# Changing a nanobody against a nitroreductase

The target is a nitroreductase from Pseudomonadota: MTTTNGRTADHPVDLTFLKRWSPRAFDTAPIPDQELMTLFEAARWAPSAYNSQPWRFLYAHRDTPGWSTFLGLLNPFNQLWVQHASVLVVVLSARRMIPPGKDAAIDSPSHSLDTGAAWGYLALQAARMDIHAHAMVGFDFEAARRELGVPEDFAIECIIAIGRHGDPSSLPEPLRAREVPSPRRPIAELCAEGGFADLGPGARI

The starting nanobody is: QVQLVETGGGLVQPGGSLRLSCTASGFIPRRLLRTWYRQAPGKQRELVAVINYSSSFINYTDSVRGRFTISRDNTKNMVYLQMNSLKPEDTAVYYCNVPGNSSWGQGTQVTVSS

Predicted starting complex, target first:
């Protein structure tokens, strides 16, 4: 029986899957660029359709000229806690791909899925290094495209705040109470042998 | 880094009012919030109020909601905190700031006592 972070796995898994969570309290320690590159290294080994590798990572370290631009993309509430993160990453995905043996681009049906896999790899690697990564969609997508010069053939998927866990007492009161690893739905609600009707109760949204 | 200057503090009786002002030197990106914090003796600095550029997002800590009002004048680059129905618990040094700015001003003392 695997228990960590107040989480208990339904089936045996590597502890890293239970250790990874999305905290909002960060300490002020910088993340060295070499460690950030290690996170991007882990991400780049994610699988993708036709090995198209649609993911792109734009980043800013705290206390550099680009930081205020990245921080300012976030919705107001998120600015209040993310300001203490060490790195912000804007995650993009290429909407189109050129399949092997072809000379023209086609729309990729899986660009967002493939980029989500890269995000997952990044997050698990961070957890192994006692680094936390918190992905969010609470930001102004149009401002991100404009401010960072993102071309239309790239989707903006999320922004990731990266840092080491800090003291939750630094958070505003509503967020402090939420500074706990979240639970997961039971396995029976997530998977079934057969068709959709074979999923357990509560599988519907 | 942006330098902030807080003014408008003073001594007031319980139930009284004060209006704090925040001036800033240097550029503040419009997308960043403007904030008020306070620090009572022996306590950590705590968030009091926030406002965005258009004033479409405003929020307060629970202990001041309904009594304090944050506002801004974008033509003067000023941010204000109107404090009504003051209580002894509001006694603190008040600071304004911007997310990500590590340069704090001197603050302005607010003392609520009979």
């Amino acid at each position: 029986m695997t228990t960590t972070n107040g989480r208990t796995a339904d089936h045996p898994v590597d502890l890293t899957f239970l250790k990874r969570w999305s905290p909002r309290a960060f300490d002020t320690a910088p993340i060295p660029d070499q460690e950030l590159m290690t996170l991007f290294e882990a991400a780049r080994w994610a699988p993708s359709a036709y090995n198209s590798q649609p993911w792109r990572f734009l980043y800013a370290h705290r206390d550099t000229p680009g930081w205020s631009t990245f921080l300012g993309l976030l919705n107001p509430f998120n600015q209040l806690w993310v300001q203490h993160a060490s790195v912000l990453v804007v995650v993009l995905s290429a909407r189109r791909m050129i399949p092997p043996g072809k000379d023209a681009a086609i729309d990729s049906p899986s660009h967002s899925l493939d980029t989500g896999a890269a995000w997952g790899y990044l997050a698990l690697q961070a957890a192994r290094m006692d680094i936390h990564a918190h992905a969010m969609v609470g930001f102004d997508f149009e401002a991100a495209r404009r401010e960072l010069g993102v071309p239309e053939d790239f989707a903006i998927e999320c922004i990731i705040a990266i840092g080491r866990h800090g003291d939750p007492s630094s958070l505003p009161e509503p967020l402090r109470a939420r500074e706990v690893p979240s639970p997961r739905r039971p396995i029976a609600e997530l998977c079934a042998e057969g068709g959709f009707a074979d999923l357990g109760p509560g599988a519907r949204i | 880094q942006v330098q902030l200057v807080e003014t408008g503090g003073g001594l007031v009786q319980p139930g009284g009012s004060l209006r704090l002002s925040c001036t800033a030197s240097g550029f503040i990106p419009r997308r960043l919030l403007r904030t008020w914090y306070r620090q009572a003796p022996g306590k950590q600095r705590e968030l009091v109020a926030v406002i965005n550029y258009s004033s479409s997002f405003i929020n307060y800590t629970d202990s001041v909601r309904g009594r304090f009002t944050i506002s801004r004048d974008n033509t003067k680059n000023m941010v204000y905190l109107q404090m009504n129905s003051l209580k002894p618990e509001d006694t603190a040094v008040y600071y304004c700031n911007v997310p990500g700015n590590s340069s704090w001003g001197q603050g302005t003392q607010v003392t609520v006592s009979s």

The site is mostly helical, running from target Trp67 to Gln83, with target Asp140 on a nearby loop. The nanobody meets it with all three binding loops, CDR1 to CDR3. Numbering is sequential along each chain, not by an antibody scheme, and every change is to the binder. No design here was made or tested; all structures and binding effects are predictions.

Mutant 1 changes Phe57 to Arg in CDR2 and Gly100 to Asp in CDR3. Phe57 rests on target Pro76, and the Gly100 backbone hydrogen-bonds to target Gln83. The pair seems to hurt predicted binding badly and is dropped. No reliable complex emerges; the new charges may suit these uncharged partners poorly.

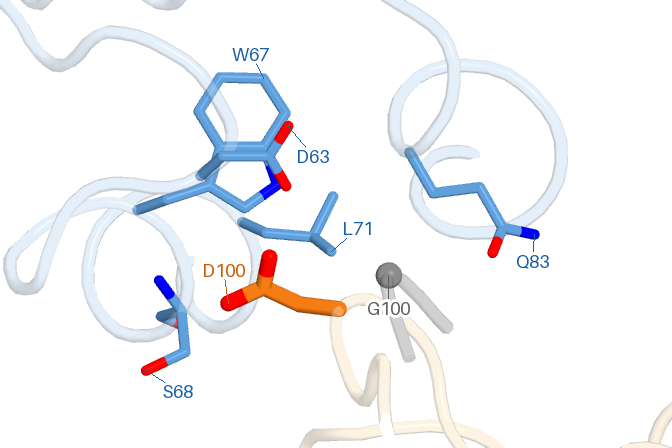
Gly100 to Asp near target Trp67, Leu71 and Gln83, with the old residue gray, the new one orange and the target blue. Throughout, dashed lines are the polar contacts of just the one model drawn; the description keeps to bonds found in a majority of the models.

Mutant 2 changes Arg30 to Thr in CDR1, where the arginine has no lasting target contact. The prediction: about the same binding, so Arg30 stays. Threonine also finds no partner, which probably explains the tolerance.

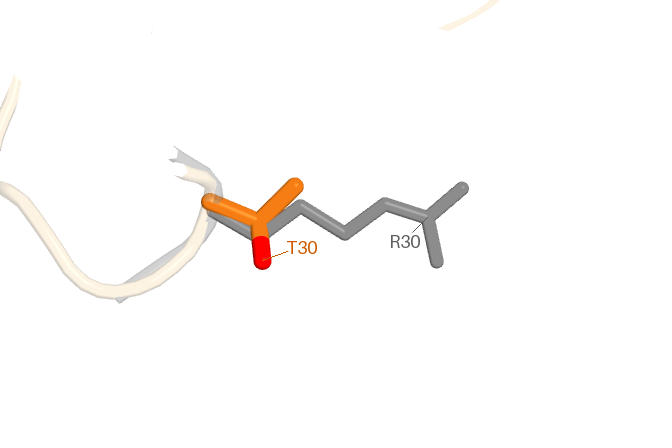
Arg30 to Thr, with no target residue close enough to show.

Mutant 3 changes Arg31 to His in CDR1. The arginine forms a salt bridge with target Asp140, touches target Gly72 and Ala143, and hydrogen-bonds to that glycine's backbone. Due to this change, the modelled interaction is severely undermined, and Arg31 stays. The binder cannot be placed with confidence, perhaps because the shorter, mostly neutral histidine cannot replace the salt bridge.

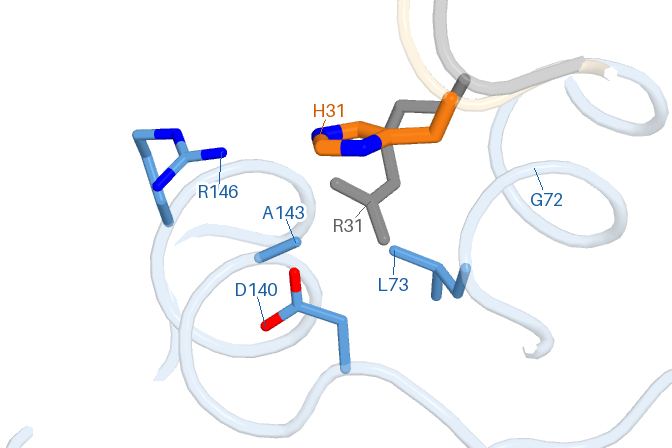
Arg31 to His near target Gly72, Asp140 and Arg146.

Mutant 4 changes Val50 to Ile and Phe57 to Met, at CDR2 positions touching target Leu80 and Pro76 respectively. The thing to know is that the pair weakens the predicted interaction and is dropped. Both contacts persist, so they do not explain the loss.

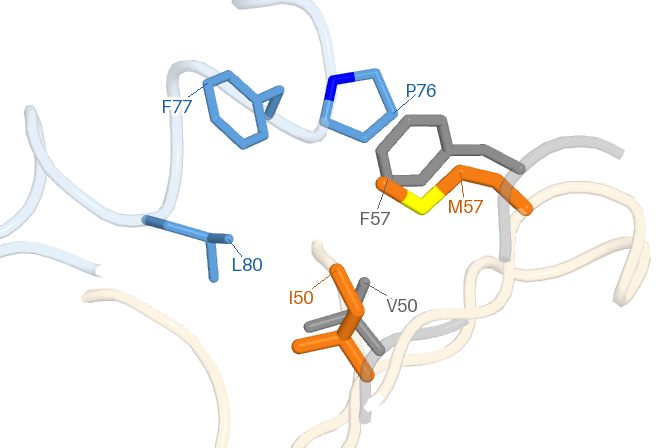
Val50 to Ile and Phe57 to Met near target Pro76, Phe77 and Leu80.

Mutant 5 changes Leu33 to Asp in CDR1 and Pro99 to Asn in CDR3. Leu33 lies against target Pro76, Gln79 and Leu80, and Pro99 against target Gln79 and Gln83. The computed effect on binding is a large reduction, so neither is kept. No dependable structure results; burying polar groups here may be costly, though either change could be responsible.

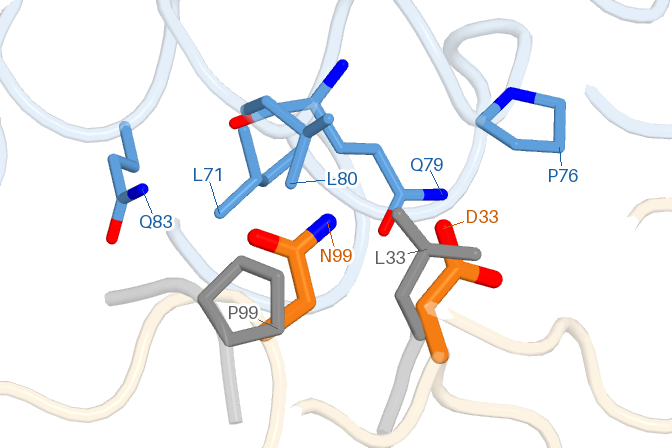
Leu33 to Asp and Pro99 to Asn, overlaid on the earlier design's pose, near target Pro76, Gln79, Leu80 and Gln83.

Mutant 6 changes Pro99 to Leu, again beside target Gln79 and Gln83. The change seems to help predicted binding, giving the best design so far. Leucine keeps both partners, while binder Leu32 gains target Ser68 and Gly72, and binder Phe57 gains target Leu80. Binder Leu47 loses that leucine, and binder Gly100 loses its hydrogen bond. Replacing rigid proline with a larger nonpolar residue may let the loops settle more snugly.

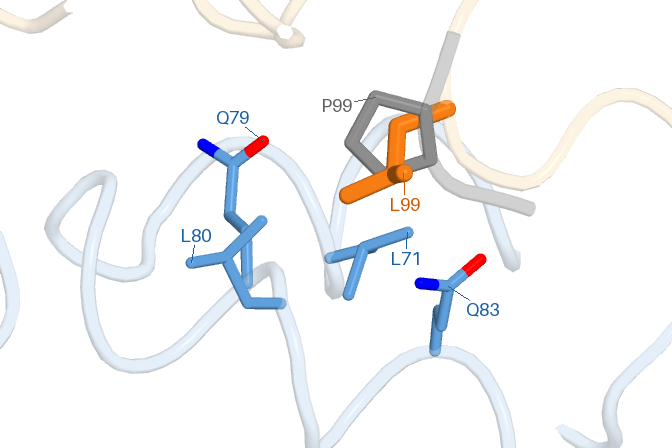
Pro99 to Leu near target Gln79, Leu80 and Gln83.

Mutant 7 changes Gly100 to Ser, where glycine now only grazes target Trp67, Leu71 and Gln83. The prediction: a better binder, which becomes the best design so far. Serine hydrogen-bonds to target Trp67, and binder Asn52 meets target Pro76. Either contact may contribute without being essential.

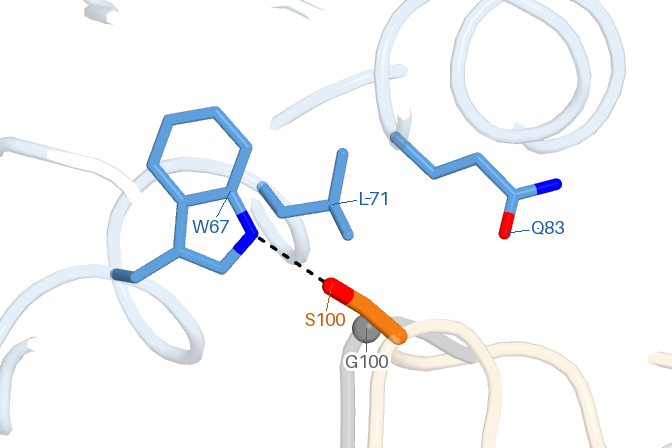
Gly100 to Ser near target Trp67, Leu71 and Gln83.

Mutant 8 changes Leu32 to Gly in CDR1 and Asn59 to Gln in CDR2. Leu32 covers target Ser68, Leu71 and Gly72, while Asn59 just brushes target Leu80. Due to the pair, the predicted interaction is greatly undermined, and both are dropped. No convincing complex is found. Losing leucine's packing is the likelier cause, but the changes are not separated.

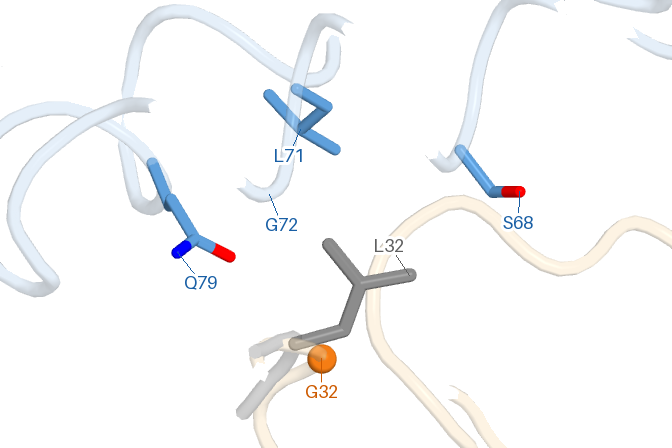
Leu32 to Gly near target Ser68, Leu71 and Gly72.

Mutant 9 changes Arg31 to Asn and Leu32 to Val. The arginine pairs with target Asp140, and the leucine spans target Ser68, Leu71 and Gly72. What matters is that the pair weakens the modelled interaction and is discarded. Asparagine lacks the salt bridge, valine reaches only target Ser68, and binder Ser100 loses its hydrogen bond. One or both replacements may be too short.

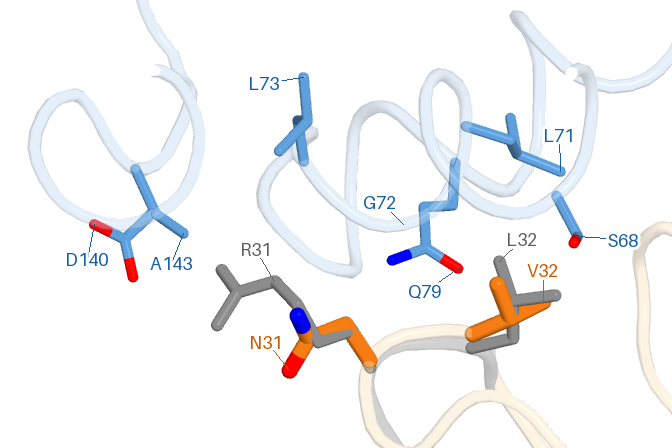
Arg31 to Asn and Leu32 to Val near target Ser68, Gly72 and Asp140.

Mutant 10 changes Pro29 to Asn in CDR1 and Leu99 to Ile. Pro29 has no stable partner, while Leu99 touches target Gln79 and Gln83. The effect on predicted binding is an improvement, making this the best design so far. Asn29 hydrogen-bonds to the backbone of target Ser68, and Ile99 adds target Leu80 to the glutamine contacts. The gain could come from either or both.

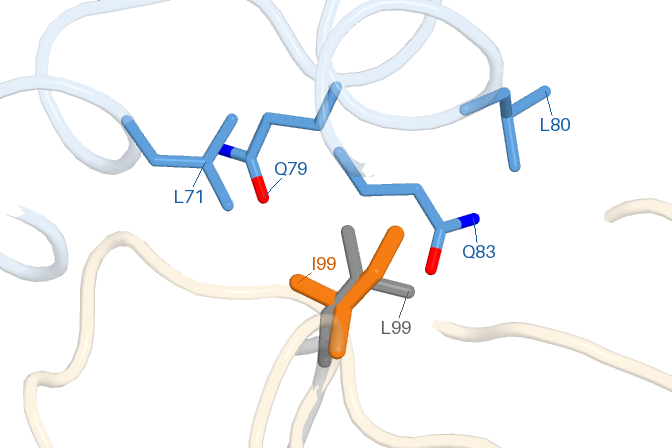
Leu99 to Ile near target Gln79, Leu80 and Gln83.

Mutant 11 changes Ile99 to Ser, where isoleucine sits against target Gln79, Leu80 and Gln83. The change seems to hurt computed binding, so Ile99 stays. New hydrogen bonds join Ser99 to target Gln79 and binder Ser102 to target Asp63. They apparently cannot repay the loss of nonpolar packing and of the bond from binder Ser100 to target Trp67.

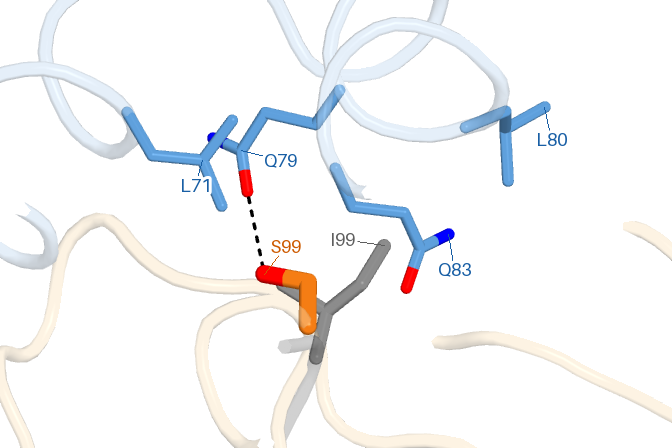
Ile99 to Ser near target Gln79, Leu80 and Gln83.

Mutant 12 changes Arg30 to Lys and Asn52 to Asp. Arg30 has no regular partner, and Asn52 in CDR2 touches target Pro76. The prediction: essentially no change in binding, and neither is adopted. Lysine stays free and aspartate keeps the proline contact, plausibly because its shape resembles asparagine's.

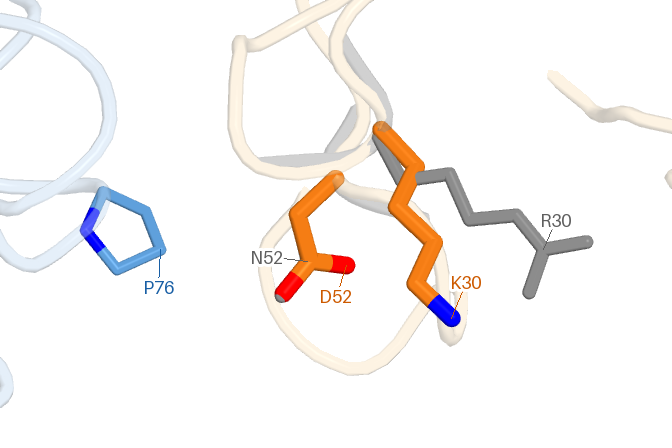
Arg30 to Lys and Asn52 to Asp, shown with target Pro76.

Mutant 13 changes Phe57 to Val, where the ring now spans target Pro76, Phe77 and Leu80. Due to this change, the predicted interaction is sharply undermined, and Phe57 stays. Valine reaches only the proline, suggesting that this hydrophobic patch needs broader cover.

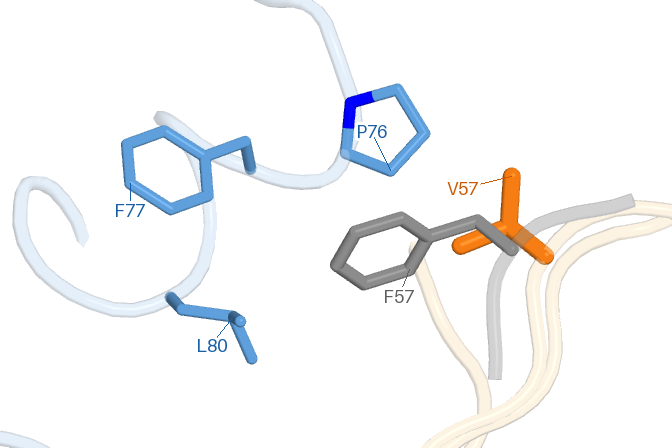
Phe57 to Val near target Pro76, Phe77 and Leu80.

Mutant 14 changes Val50 to Ile alone, at its contact with target Leu80. The thing to know is that it weakens the computed interaction, so Val50 stays. The contact remains, but the extra carbon may crowd a close fit, which could also have affected mutant 4.

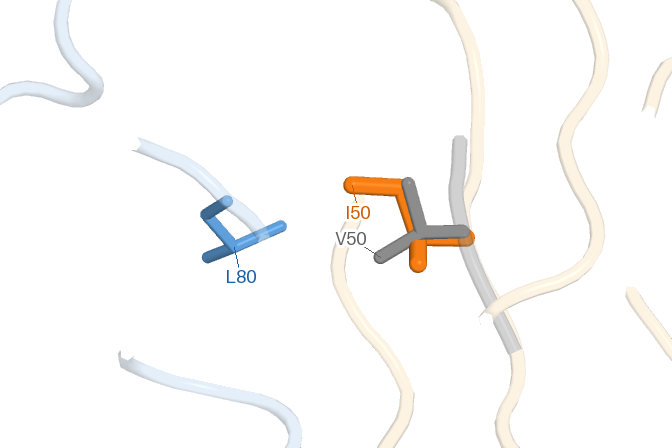
Val50 to Ile beside target Leu80.

Mutant 15 tries Arg31 to His on the best design so far, where arginine still pairs with target Asp140. The expected effect on binding is a reduction, and Arg31 stays. Histidine keeps the contact with target Gly72 and the backbone hydrogen bond to target Gln79, but loses the salt bridge. The drop is milder than in mutant 3, perhaps because contacts gained since then steady the binder.

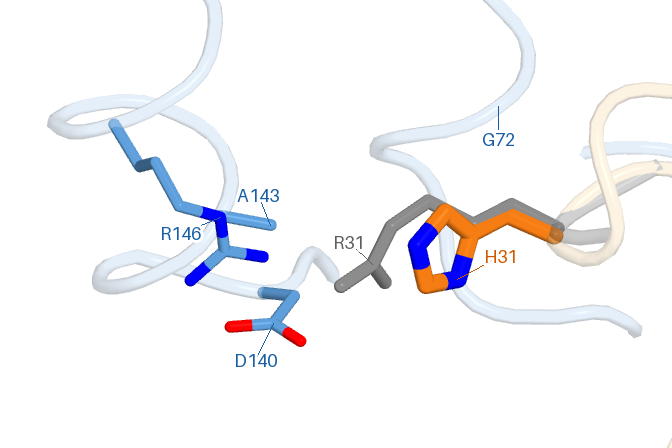
Arg31 to His near target Gly72, Asp140 and Arg146.

Mutant 16 changes Ser55 to Gly in CDR2 and Ser100 to Gly. Ser55 has no persistent contact, while Ser100 hydrogen-bonds to target Trp67. The pair seems to do little to predicted binding and is not kept. That bond disappears, and binder Arg31 switches its salt bridge from target Asp140 to Glu147. The bond may be dispensable here, or its loss may be offset.

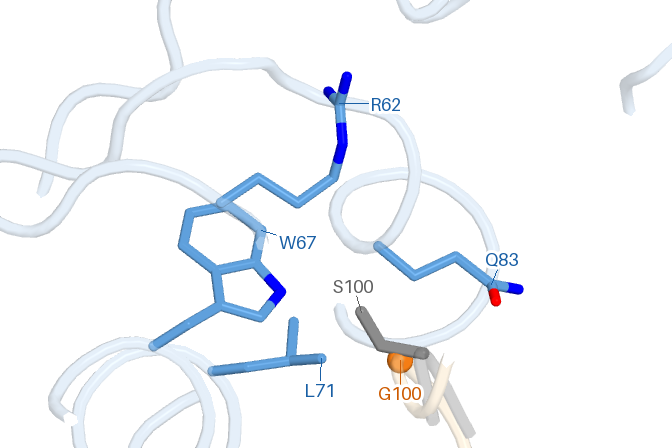
Ser100 to Gly near target Trp67, Leu71 and Gln83.

Mutant 17 changes Phe57 to Trp and Ser100 to Asn. The old residues meet the target's Pro76, Phe77 and Leu80 patch and its Trp67, respectively. The point to note is that the pair weakens predicted binding and is dropped. Tryptophan keeps the same partners, while asparagine trades the hydrogen bond for contact with target Leu71 and Gln83. Binder Arg31 gains a salt bridge to target Glu147, but either larger replacement may fit less well.

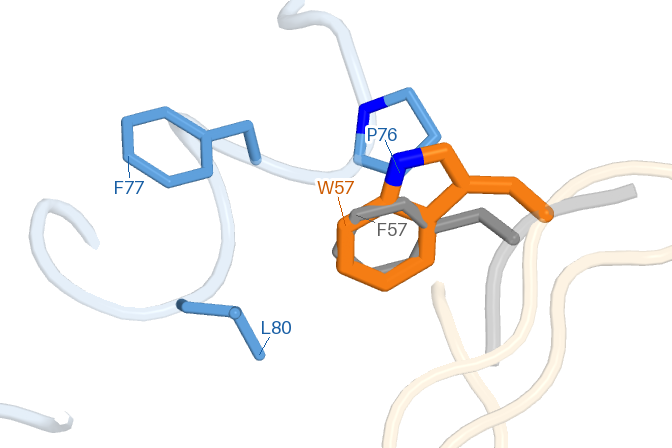
Phe57 to Trp near target Pro76, Phe77 and Leu80.

The best design overall is mutant 10, predicted to bind far better than the start. It carries Pro29 to Asn, Pro99 to Ile and Gly100 to Ser: QVQLVETGGGLVQPGGSLRLSCTASGFINRRLLRTWYRQAPGKQRELVAVINYSSSFINYTDSVRGRFTISRDNTKNMVYLQMNSLKPEDTAVYYCNVISNSSWGQGTQVTVSS

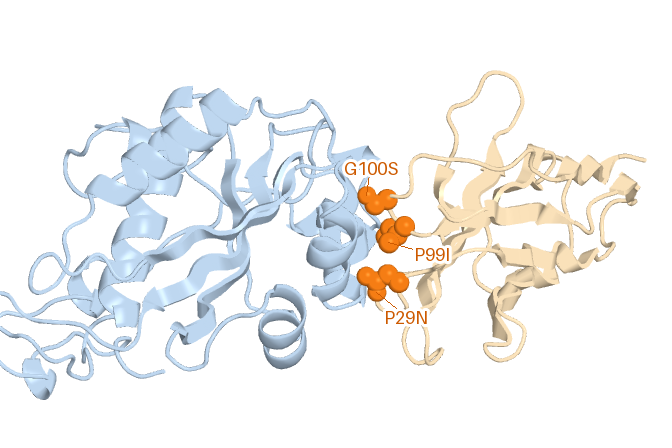
The final complex, with the target pale blue, the binder pale orange and the changed side chains as orange spheres.

For this target, the predictions favor well-fitted nonpolar side chains against the helices. Binder Leu33, Val50, Phe57 and Ile99 surround target Leu80, while binder Leu32 covers target Leu71 and Gly72. They also favor a long, positive side chain at binder position 31 to reach target Asp140. Hydrogen bonds from binder Asn29 and Ser100 may help, though the first is never isolated and the second can be lost without clear cost. Binder position 30 tolerates the changes tried.

The predictions argue against shrinking binder Phe57, enlarging Val50, making position 99 small and polar, or giving up Arg31. Shortening binder Leu32 and putting charges at positions 33, 57 or 100 also look unfavorable, though that evidence comes only from paired changes.